Designing an antibody against dephospho-CoA kinase

The starting design is an antibody Fv whose third heavy-chain loop, CDR-H3, lies along a strand of dephospho-CoA kinase, with other loops touching the surface on either side. Every structure and binding effect described here is a computed prediction, not a measurement.

The target, possibly a single domain of the enzyme: MMLIGLTGGIASGKSLVAEELKRLGAHLIDADEIAREVVKRGLPAYNEIVKEFGEKILNPDKTINRKVLGNIVFSNTELRRRLERITHPKIRKKIDKYIKEIKGRNPDAIIVVDAVG

The starting design: VH: QVQLQESGPGLVKPSETLSLTCTVSGYSIKKLRAWGWIRQPPGKGLEWIGSIIQLFGTYYNPSLKTRVTISVDTSKNQFSLKLSSVTAADTAVYYCARLGAGVIWKGKPRYAAFDIWGQGTMVTVSS VL: QSALTQPPSASGSPGQSVTISCTGTSSNIGGYDSVSWYQQHPGKAPKLMIYEVSERASGVPDRFSGSKSGNTASLTVSGLQAEDEADYYCSSDDDSGNVVFGGGTKLTVL

The predicted pose of the binder on its target:
């Protein structure tokens, strides 16, 4: 039995570790990909983020500029906490939904959620 | 169907090691799964002892962690519990159980639900 | 005592509804949709009734339902029948990955 420690990026599906986990029958959920999904234009987290941080964090097409937002919250712990209070409930809800869907298809599943902070 | 059966001595002396085995039938323990041990002192509630999640290792109740070992023997289709340095407080019915699906989130098990249980075996710690 | 708090007893007459509460913290029930309920008849092993707050296990009738609000989960048994008389345990897991159980509720059908 192979013991695998969880690190960021495993569930992206690009690593040899992720491919080996899938081969052994694990189901991978990429929390970073889900974080990107929940902040898509027009969704609740998107609206709350724009209200909180202003339109300066948007690209010309009105999508969130993740680099700009990332730089703002990287250097300021209070702003990072504010962003997390908006996003984490939505990310968690979507992960819970995926877990239920996987268990419905495969009640024997081992599910690995790769959460990046 | 899948059945779990506990076996081991029903009487253990204080300070010795309690050793139990769970035999799994109707299911190959070589498949990726998660398994656990739960105990219930007479007339009391349920207490989780620990779980083994294959590929990801063992997870123990912190109150018991220094005394507990859970292991798997795939050749015998079994998993087992050892609890060292027992006292009368370890007198209980011991259950083995299967987790319905294992979830690992940030390196920790989550969403534990034990969907199949053994019948339980009483272990008395007495001199 | 138990990491999750349940009332020690509950009762109802046949055909009535009873709700059993299970109160934890933001690190277990409040933080995750990881709540399970087990039924245990005397001398028998526990049986999984509800998982993930509200999902019924295979073969469990729909008169058993689960929910949560904040740090409190609830099991509701409607249309009470004599065979529902049993002990009921809630369970969750915490931020450290530990499984925690409630102290149990003895349900009596009057």

Residues are numbered sequentially along each chain, not by an antibody numbering scheme. Heavy-chain Gly102 and Ile104 form backbone hydrogen bonds with target Ala109, Ile111 and Val113. Heavy-chain Leu32, Leu55 and Phe56 cover a hydrophobic patch that includes target Leu21, Leu24, Ala26 and Ile110, while heavy-chain Arg33 makes a salt bridge with target Asp108. Heavy-chain Trp105 and the light chain meet the target helix running from Arg92 to Lys103.

Each trial alters the best design so far, called the parent, and is judged against it.

1. With proline in place of heavy-chain Gly100, predicted binding stays about equal to the parent's: true or false? False; the variant is predicted to bind worse. Gly100, in CDR-H3, only grazes target Pro107, and the proline variant has no reliably modelled pose. Proline restricts the backbone and removes an amide hydrogen, so it may disturb the loop just before it pairs with the target strand. Glycine stays.

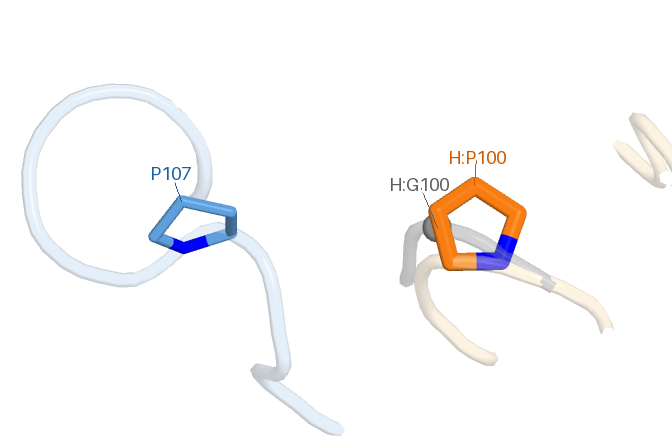
Proline in place of heavy-chain Gly100 near target Pro107, with the old side chain gray, the new one orange and target residues blue. Only one of the repeated predictions is pictured each time, with dashes for its possible hydrogen bonds; the discussion ignores those that don't recur across predictions.

2. Would tryptophan in place of light-chain Tyr32 be a step backward? No, it is a step forward in predicted binding. Both rings rest against target Arg92 from CDR-L1, and the broader indole may offer the arginine a better surface. That gain is inferred, since no new partner appears and two contacts disappear: heavy-chain Tyr111 with target Ile99, and the salt bridge from light-chain Glu55 to target Lys100. This variant becomes the parent.

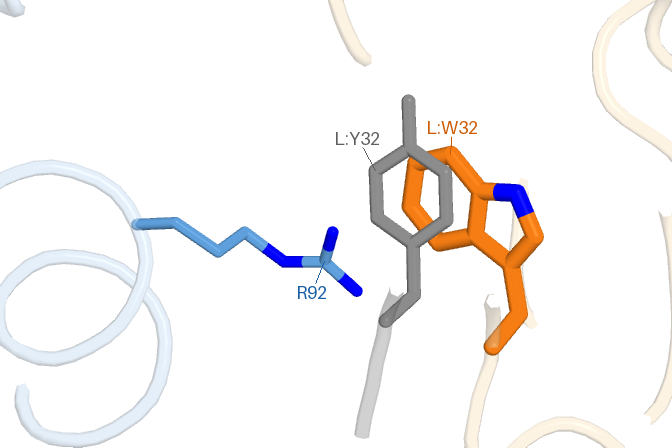
Tryptophan in place of light-chain Tyr32, beside target Arg92.

3. Does the variant with leucine in place of heavy-chain Gly57 bind less well than the parent? No, it is predicted to bind about as well. Gly57, in CDR-H2, has no lasting contact with the target, whereas leucine reaches target Val17 and Leu21. Meanwhile, heavy-chain Leu55 loses its packing against target Ile4, so one hydrophobic contact may simply be traded for another. The parent is kept.

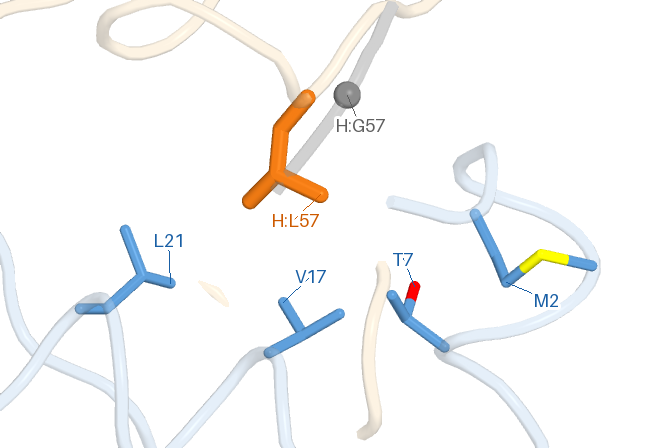
Leucine in place of heavy-chain Gly57 near target Val17 and Leu21, with the old binder overlaid on the new pose.

4. Arginine in place of heavy-chain Leu32 leaves binding about the same: true or false? False; predicted binding is far worse. Leu32, in CDR-H1, lies against target Ala26 and Ile110, a nonpolar spot suited to its hydrocarbon side chain. The arginine variant yields no dependable pose, which suggests that this parent cannot readily accommodate a long, charged residue there. Leucine stays.

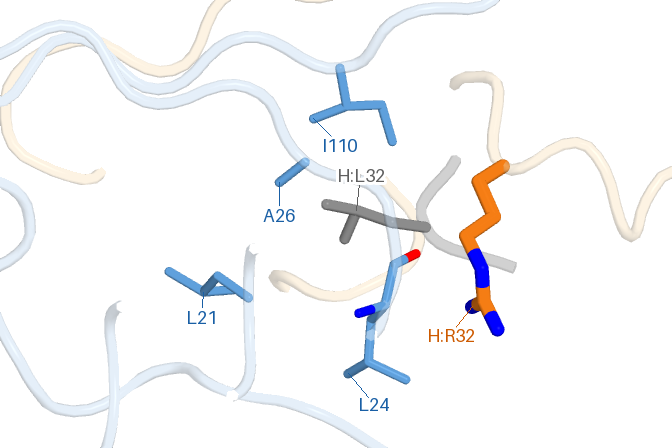
Arginine in place of heavy-chain Leu32, with target Leu21, Leu24, Ala26 and Ile110.

5. Would three heavy-chain changes together, histidine in place of Arg33, asparagine in place of Gly102 and histidine in place of Tyr111, set the binder back? Yes, predicted binding worsens greatly. In the parent, Arg33 holds target Asp108 by a salt bridge and a hydrogen bond to its backbone. Gly102 pairs with the backbone of target Ala109 and Ile111, and Tyr111 only brushes target Asp96 and Lys103. Histidine, shorter and mostly neutral, is a doubtful substitute for arginine, but the variant has no trustworthy pose and no single change can be blamed. All three are dropped.

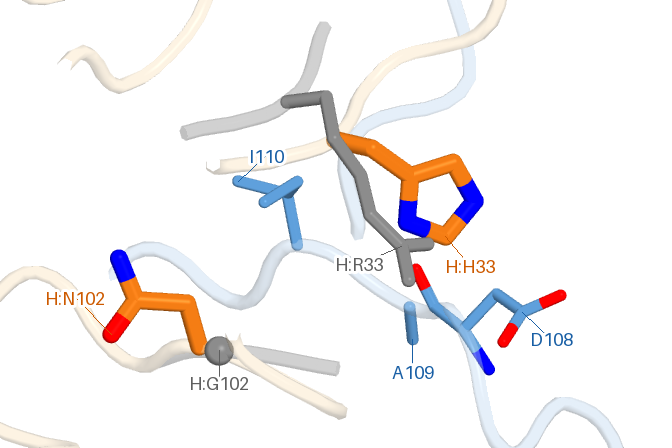
Asparagine in place of heavy-chain Gly102 and histidine in place of heavy-chain Arg33, near target Asp108, Ala109 and Ile110.

6. Does phenylalanine in place of heavy-chain Gly57 weaken binding? No, the prediction is about level with the parent. Where glycine makes no stable contact, the ring meets target Ile4 and Leu21, and neighboring heavy-chain Phe56 picks up target Glu20 and Leu24. Heavy-chain Leu55 again lets go of target Ile4. Like leucine, phenylalanine seems to rearrange the packing here without net benefit, and the parent stands.

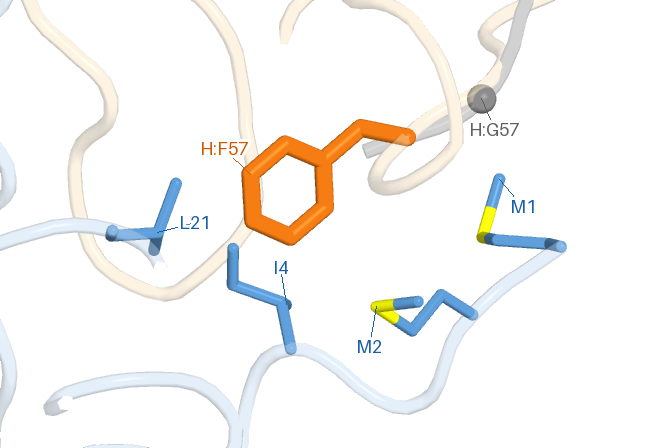
Phenylalanine in place of heavy-chain Gly57, with target Met1, Met2, Ile4 and Leu21.

7. With glutamine in place of heavy-chain Leu32, the variant matches its parent: true or false? False; it is predicted to bind worse. Glutamine keeps the contact with target Ile110 and hydrogen-bonds to the backbone of target Leu24, but gives up target Ala26. Elsewhere, heavy-chain Lys31 gains a salt bridge with target Asp108, and heavy-chain Leu55 loses target Ile4. The new polar bonds apparently do not repay the lost nonpolar packing, so leucine remains.

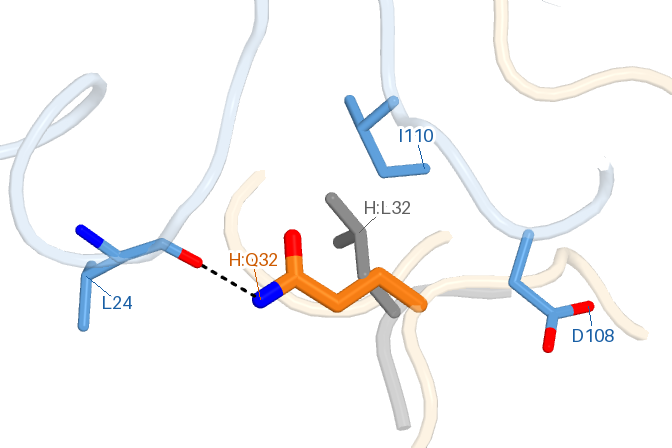
Glutamine in place of heavy-chain Leu32 near target Leu24, Asp108 and Ile110, with the old binder overlaid on the new pose.

8. Would phenylalanine in place of heavy-chain Arg33 be a step backward? Yes, and a large one in predicted binding. Arginine supplies both a positive charge for target Asp108 and a hydrogen bond to that residue's backbone. A phenyl ring can supply neither, and the variant finds no convincing pose. As this change comes alone, it suggests that pairing with Asp108 helps anchor the binder. Arginine is retained.

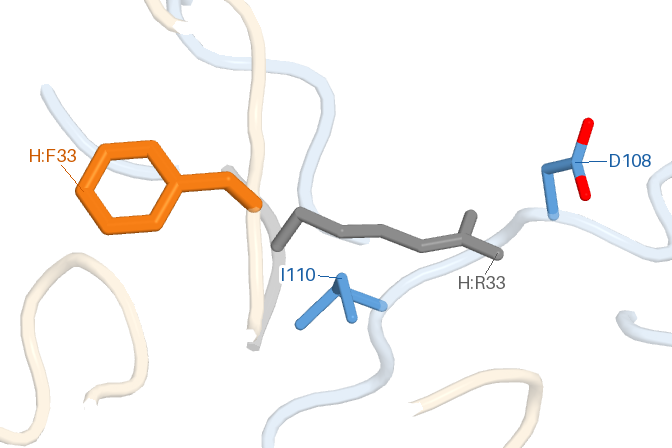
Phenylalanine in place of heavy-chain Arg33 near target Asp108 and Ile110, with the variant overlaid on the earlier design's pose.

9. Does the variant with phenylalanine in place of heavy-chain Lys106 bind less well? No, it is predicted to bind better. Lys106, in CDR-H3, touches target Ala115 and makes a backbone hydrogen bond with target Val113. Phenylalanine preserves that bond and exchanges the Ala115 contact for packing against target Ala31, Val113 and Asp114. A flat, nonpolar ring probably covers this end of the strand better than a flexible, charged chain. This variant is the new parent.

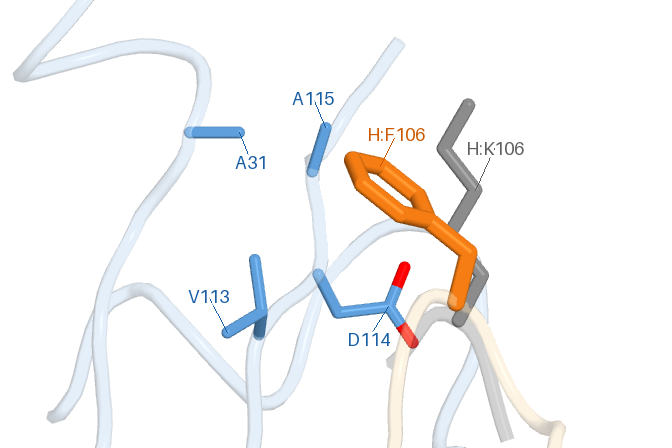
Phenylalanine in place of heavy-chain Lys106, with target Ala31, Val113, Asp114 and Ala115.

10. A heavy chain with methionine in place of Ala34, tryptophan in place of Leu55 and isoleucine in place of Gly102 gives about equal binding: true or false? False; predicted binding improves. Ile102 keeps glycine's backbone bonds to target Ala109 and Ile111 and adds side-chain packing against target Ile110. Trp55 rests on target Leu24 as leucine does, and neither residue at position 34 contacts the target consistently. The pose also shifts, with heavy-chain Val103 gaining target Ile111 and heavy-chain Phe56 losing target Leu6. Fuller hydrophobic coverage is a plausible explanation, but the credit belongs to the set, and all three changes carry forward.

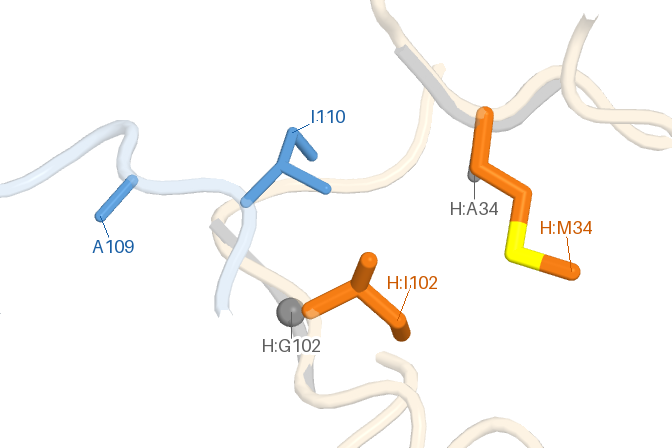
Isoleucine in place of heavy-chain Gly102 and methionine in place of heavy-chain Ala34, with target Ala109 and Ile110.

11. Would lysine in place of heavy-chain Ala101 be a setback? Yes, predicted binding falls sharply. Alanine sits against target Asp108, but lysine lies against target Pro107 and forms no salt bridge with the aspartate. Heavy-chain Arg33 loses its packing on Asp108, and heavy-chain Ile102 loses its backbone bond to target Ala109, although light-chain Gly31 gains a hydrogen bond to target Arg92. The long side chain seems to pry open the start of the strand pairing. Alanine stays.

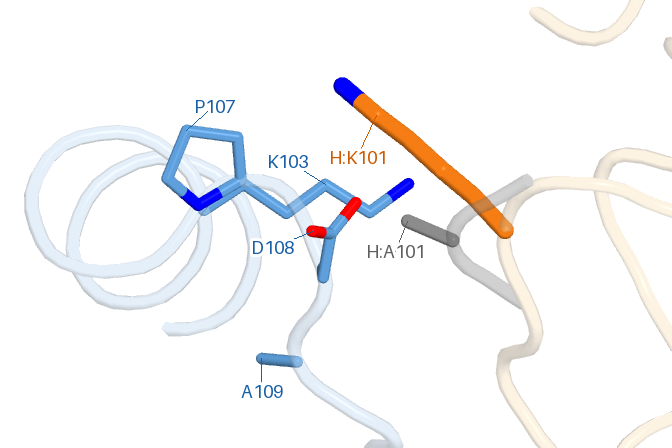
Lysine in place of heavy-chain Ala101, with target Lys103, Pro107, Asp108 and Ala109.

12. Does a heavy chain with valine in place of Ile102, threonine in place of Ile104 and methionine in place of Phe106 bind less well? Yes, far less well by prediction. All three parent residues bond to the target strand through their backbones. Their side chains add packing: Ile102 on target Ile110, Ile104 on target Val112, and Phe106 on target Thr7, Ala31, Val113 and Asp114. The replacements are smaller, more polar or more flexible, and may together weaken this grip. No reliable pose emerges, the individual effects cannot be separated, and none is kept.

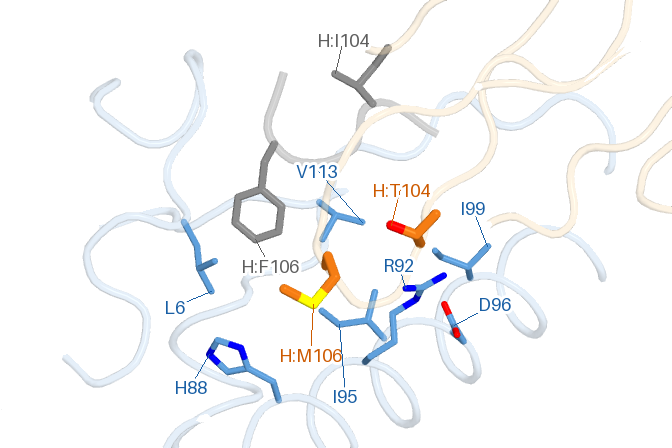
Methionine in place of heavy-chain Phe106 and threonine in place of heavy-chain Ile104, with target residues including Leu6, Arg92, Ile95 and Val113, and the variant overlaid on the earlier design's pose.

13. In the current parent, arginine in place of heavy-chain Leu32 leaves binding about equal: true or false? True, the predictions are about equal. Leucine's contacts with target Leu24, Ala26 and Ile110 give way to a salt bridge with target Asp108. Heavy-chain Arg33 loses its own bridge to that aspartate, and heavy-chain Ala101 loses contact with it too. Meanwhile, heavy-chain Met34 reaches target Ile110, and heavy-chain Trp55 reaches target Gly25 and Ala26. These two residues, absent in trial 4, may cover the patch that leucine vacates, which would explain why the same change is now tolerated. With no gain, leucine stays.

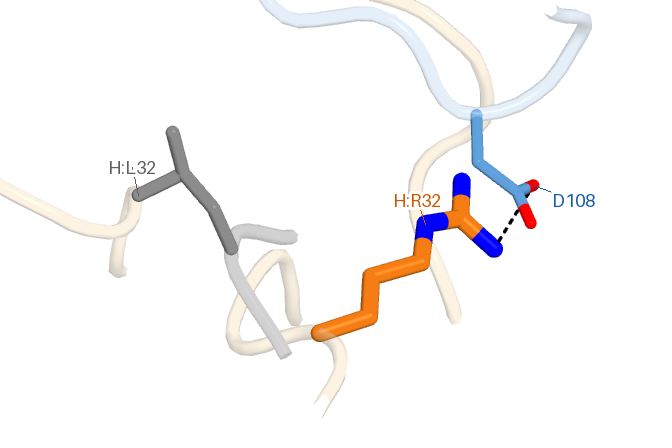
Arginine in place of heavy-chain Leu32 beside target Asp108, with the old binder overlaid on the new pose.

14. Would leucine in place of heavy-chain Ile102 be a step backward? Yes, predicted binding worsens. Both residues make backbone bonds with target Ala109 and Ile111 and lie against target Ile110, and heavy-chain Phe56 even gains target Ile4. The contacts therefore do not explain the decline. One possibility is that isoleucine, branched close to the backbone, supports an extended strand better than leucine. Isoleucine is retained.

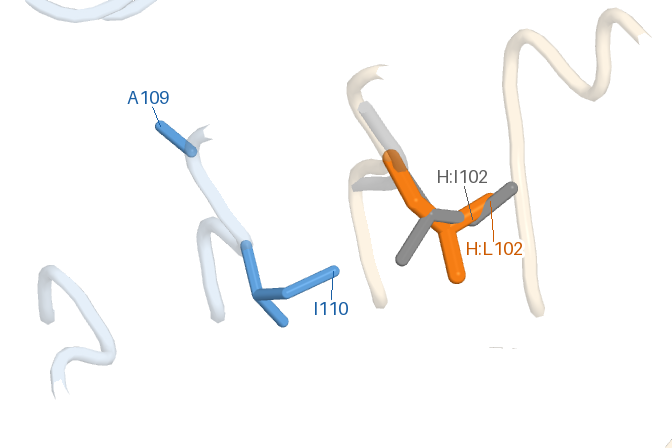
Leucine in place of heavy-chain Ile102, with target Ala109 and Ile110.

15. Does the variant with phenylalanine in place of heavy-chain Trp105 bind less well? Yes, it is predicted to bind much less well. Tryptophan spans from Val113 on the target strand to Ile95 and Arg92 on the target helix. Phenylalanine keeps the two hydrophobic partners but loses the arginine. The site seems to need the reach of the larger ring, and tryptophan stays.

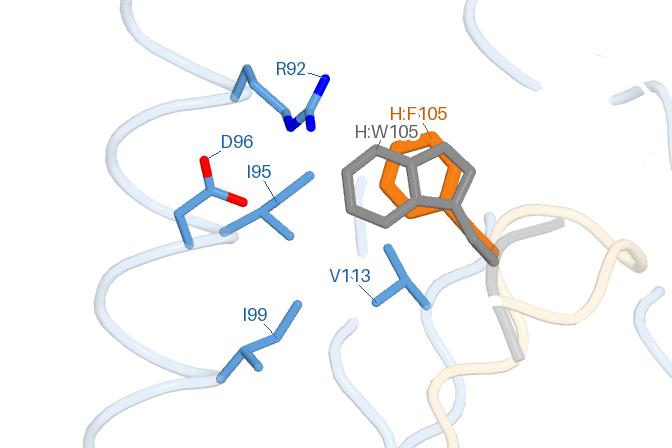
Phenylalanine in place of heavy-chain Trp105, with target Arg92, Ile95, Asp96, Ile99 and Val113.

The best design overall comes from trial 10. It carries light-chain Trp32 and heavy-chain Met34, Trp55, Ile102 and Phe106. It is predicted to bind far better than the starting design, with a confidently modelled interface.

Its sequence: VH: QVQLQESGPGLVKPSETLSLTCTVSGYSIKKLRMWGWIRQPPGKGLEWIGSIIQWFGTYYNPSLKTRVTISVDTSKNQFSLKLSSVTAADTAVYYCARLGAIVIWFGKPRYAAFDIWGQGTMVTVSS VL: QSALTQPPSASGSPGQSVTISCTGTSSNIGGWDSVSWYQQHPGKAPKLMIYEVSERASGVPDRFSGSKSGNTASLTVSGLQAEDEADYYCSSDDDSGNVVFGGGTKLTVL

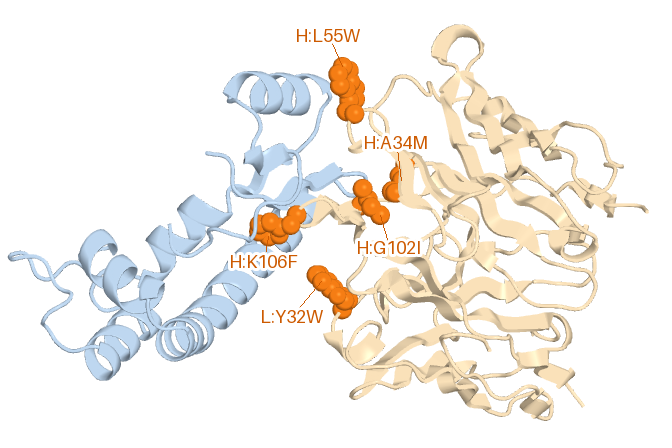
The whole final complex, with the target pale blue, the binder pale orange and the side chains that differ from the start as orange spheres.

Against this target, the predictions favor a CDR-H3 that pairs backbone to backbone with target Ala109, Ile111 and Val113 and covers the strand with hydrophobic side chains. The best design does this with heavy-chain Ile102, Val103, Ile104 and Phe106. Large aromatic rings are favored beside target Arg92, with tryptophan at both heavy-chain 105 and light-chain 32. Target Asp108 calls for a positive partner, supplied by heavy-chain Arg33, while the patch around target Leu21, Leu24, Ala26 and Ile110 suits nonpolar cover from heavy-chain Leu32, Trp55 and Phe56. Light-chain Glu52 also keeps a salt bridge with target Lys103, though no trial tests it.

On the heavy chain, the predictions argue against proline at 100, lysine at 101, leucine at 102, a smaller ring at 105 and loss of the charge facing target Asp108. Glutamine at 32 is unfavorable, and arginine there is tolerated only in the design whose neighboring residues can take over the packing. Added hydrophobic bulk at 57 makes new contacts without a predicted gain.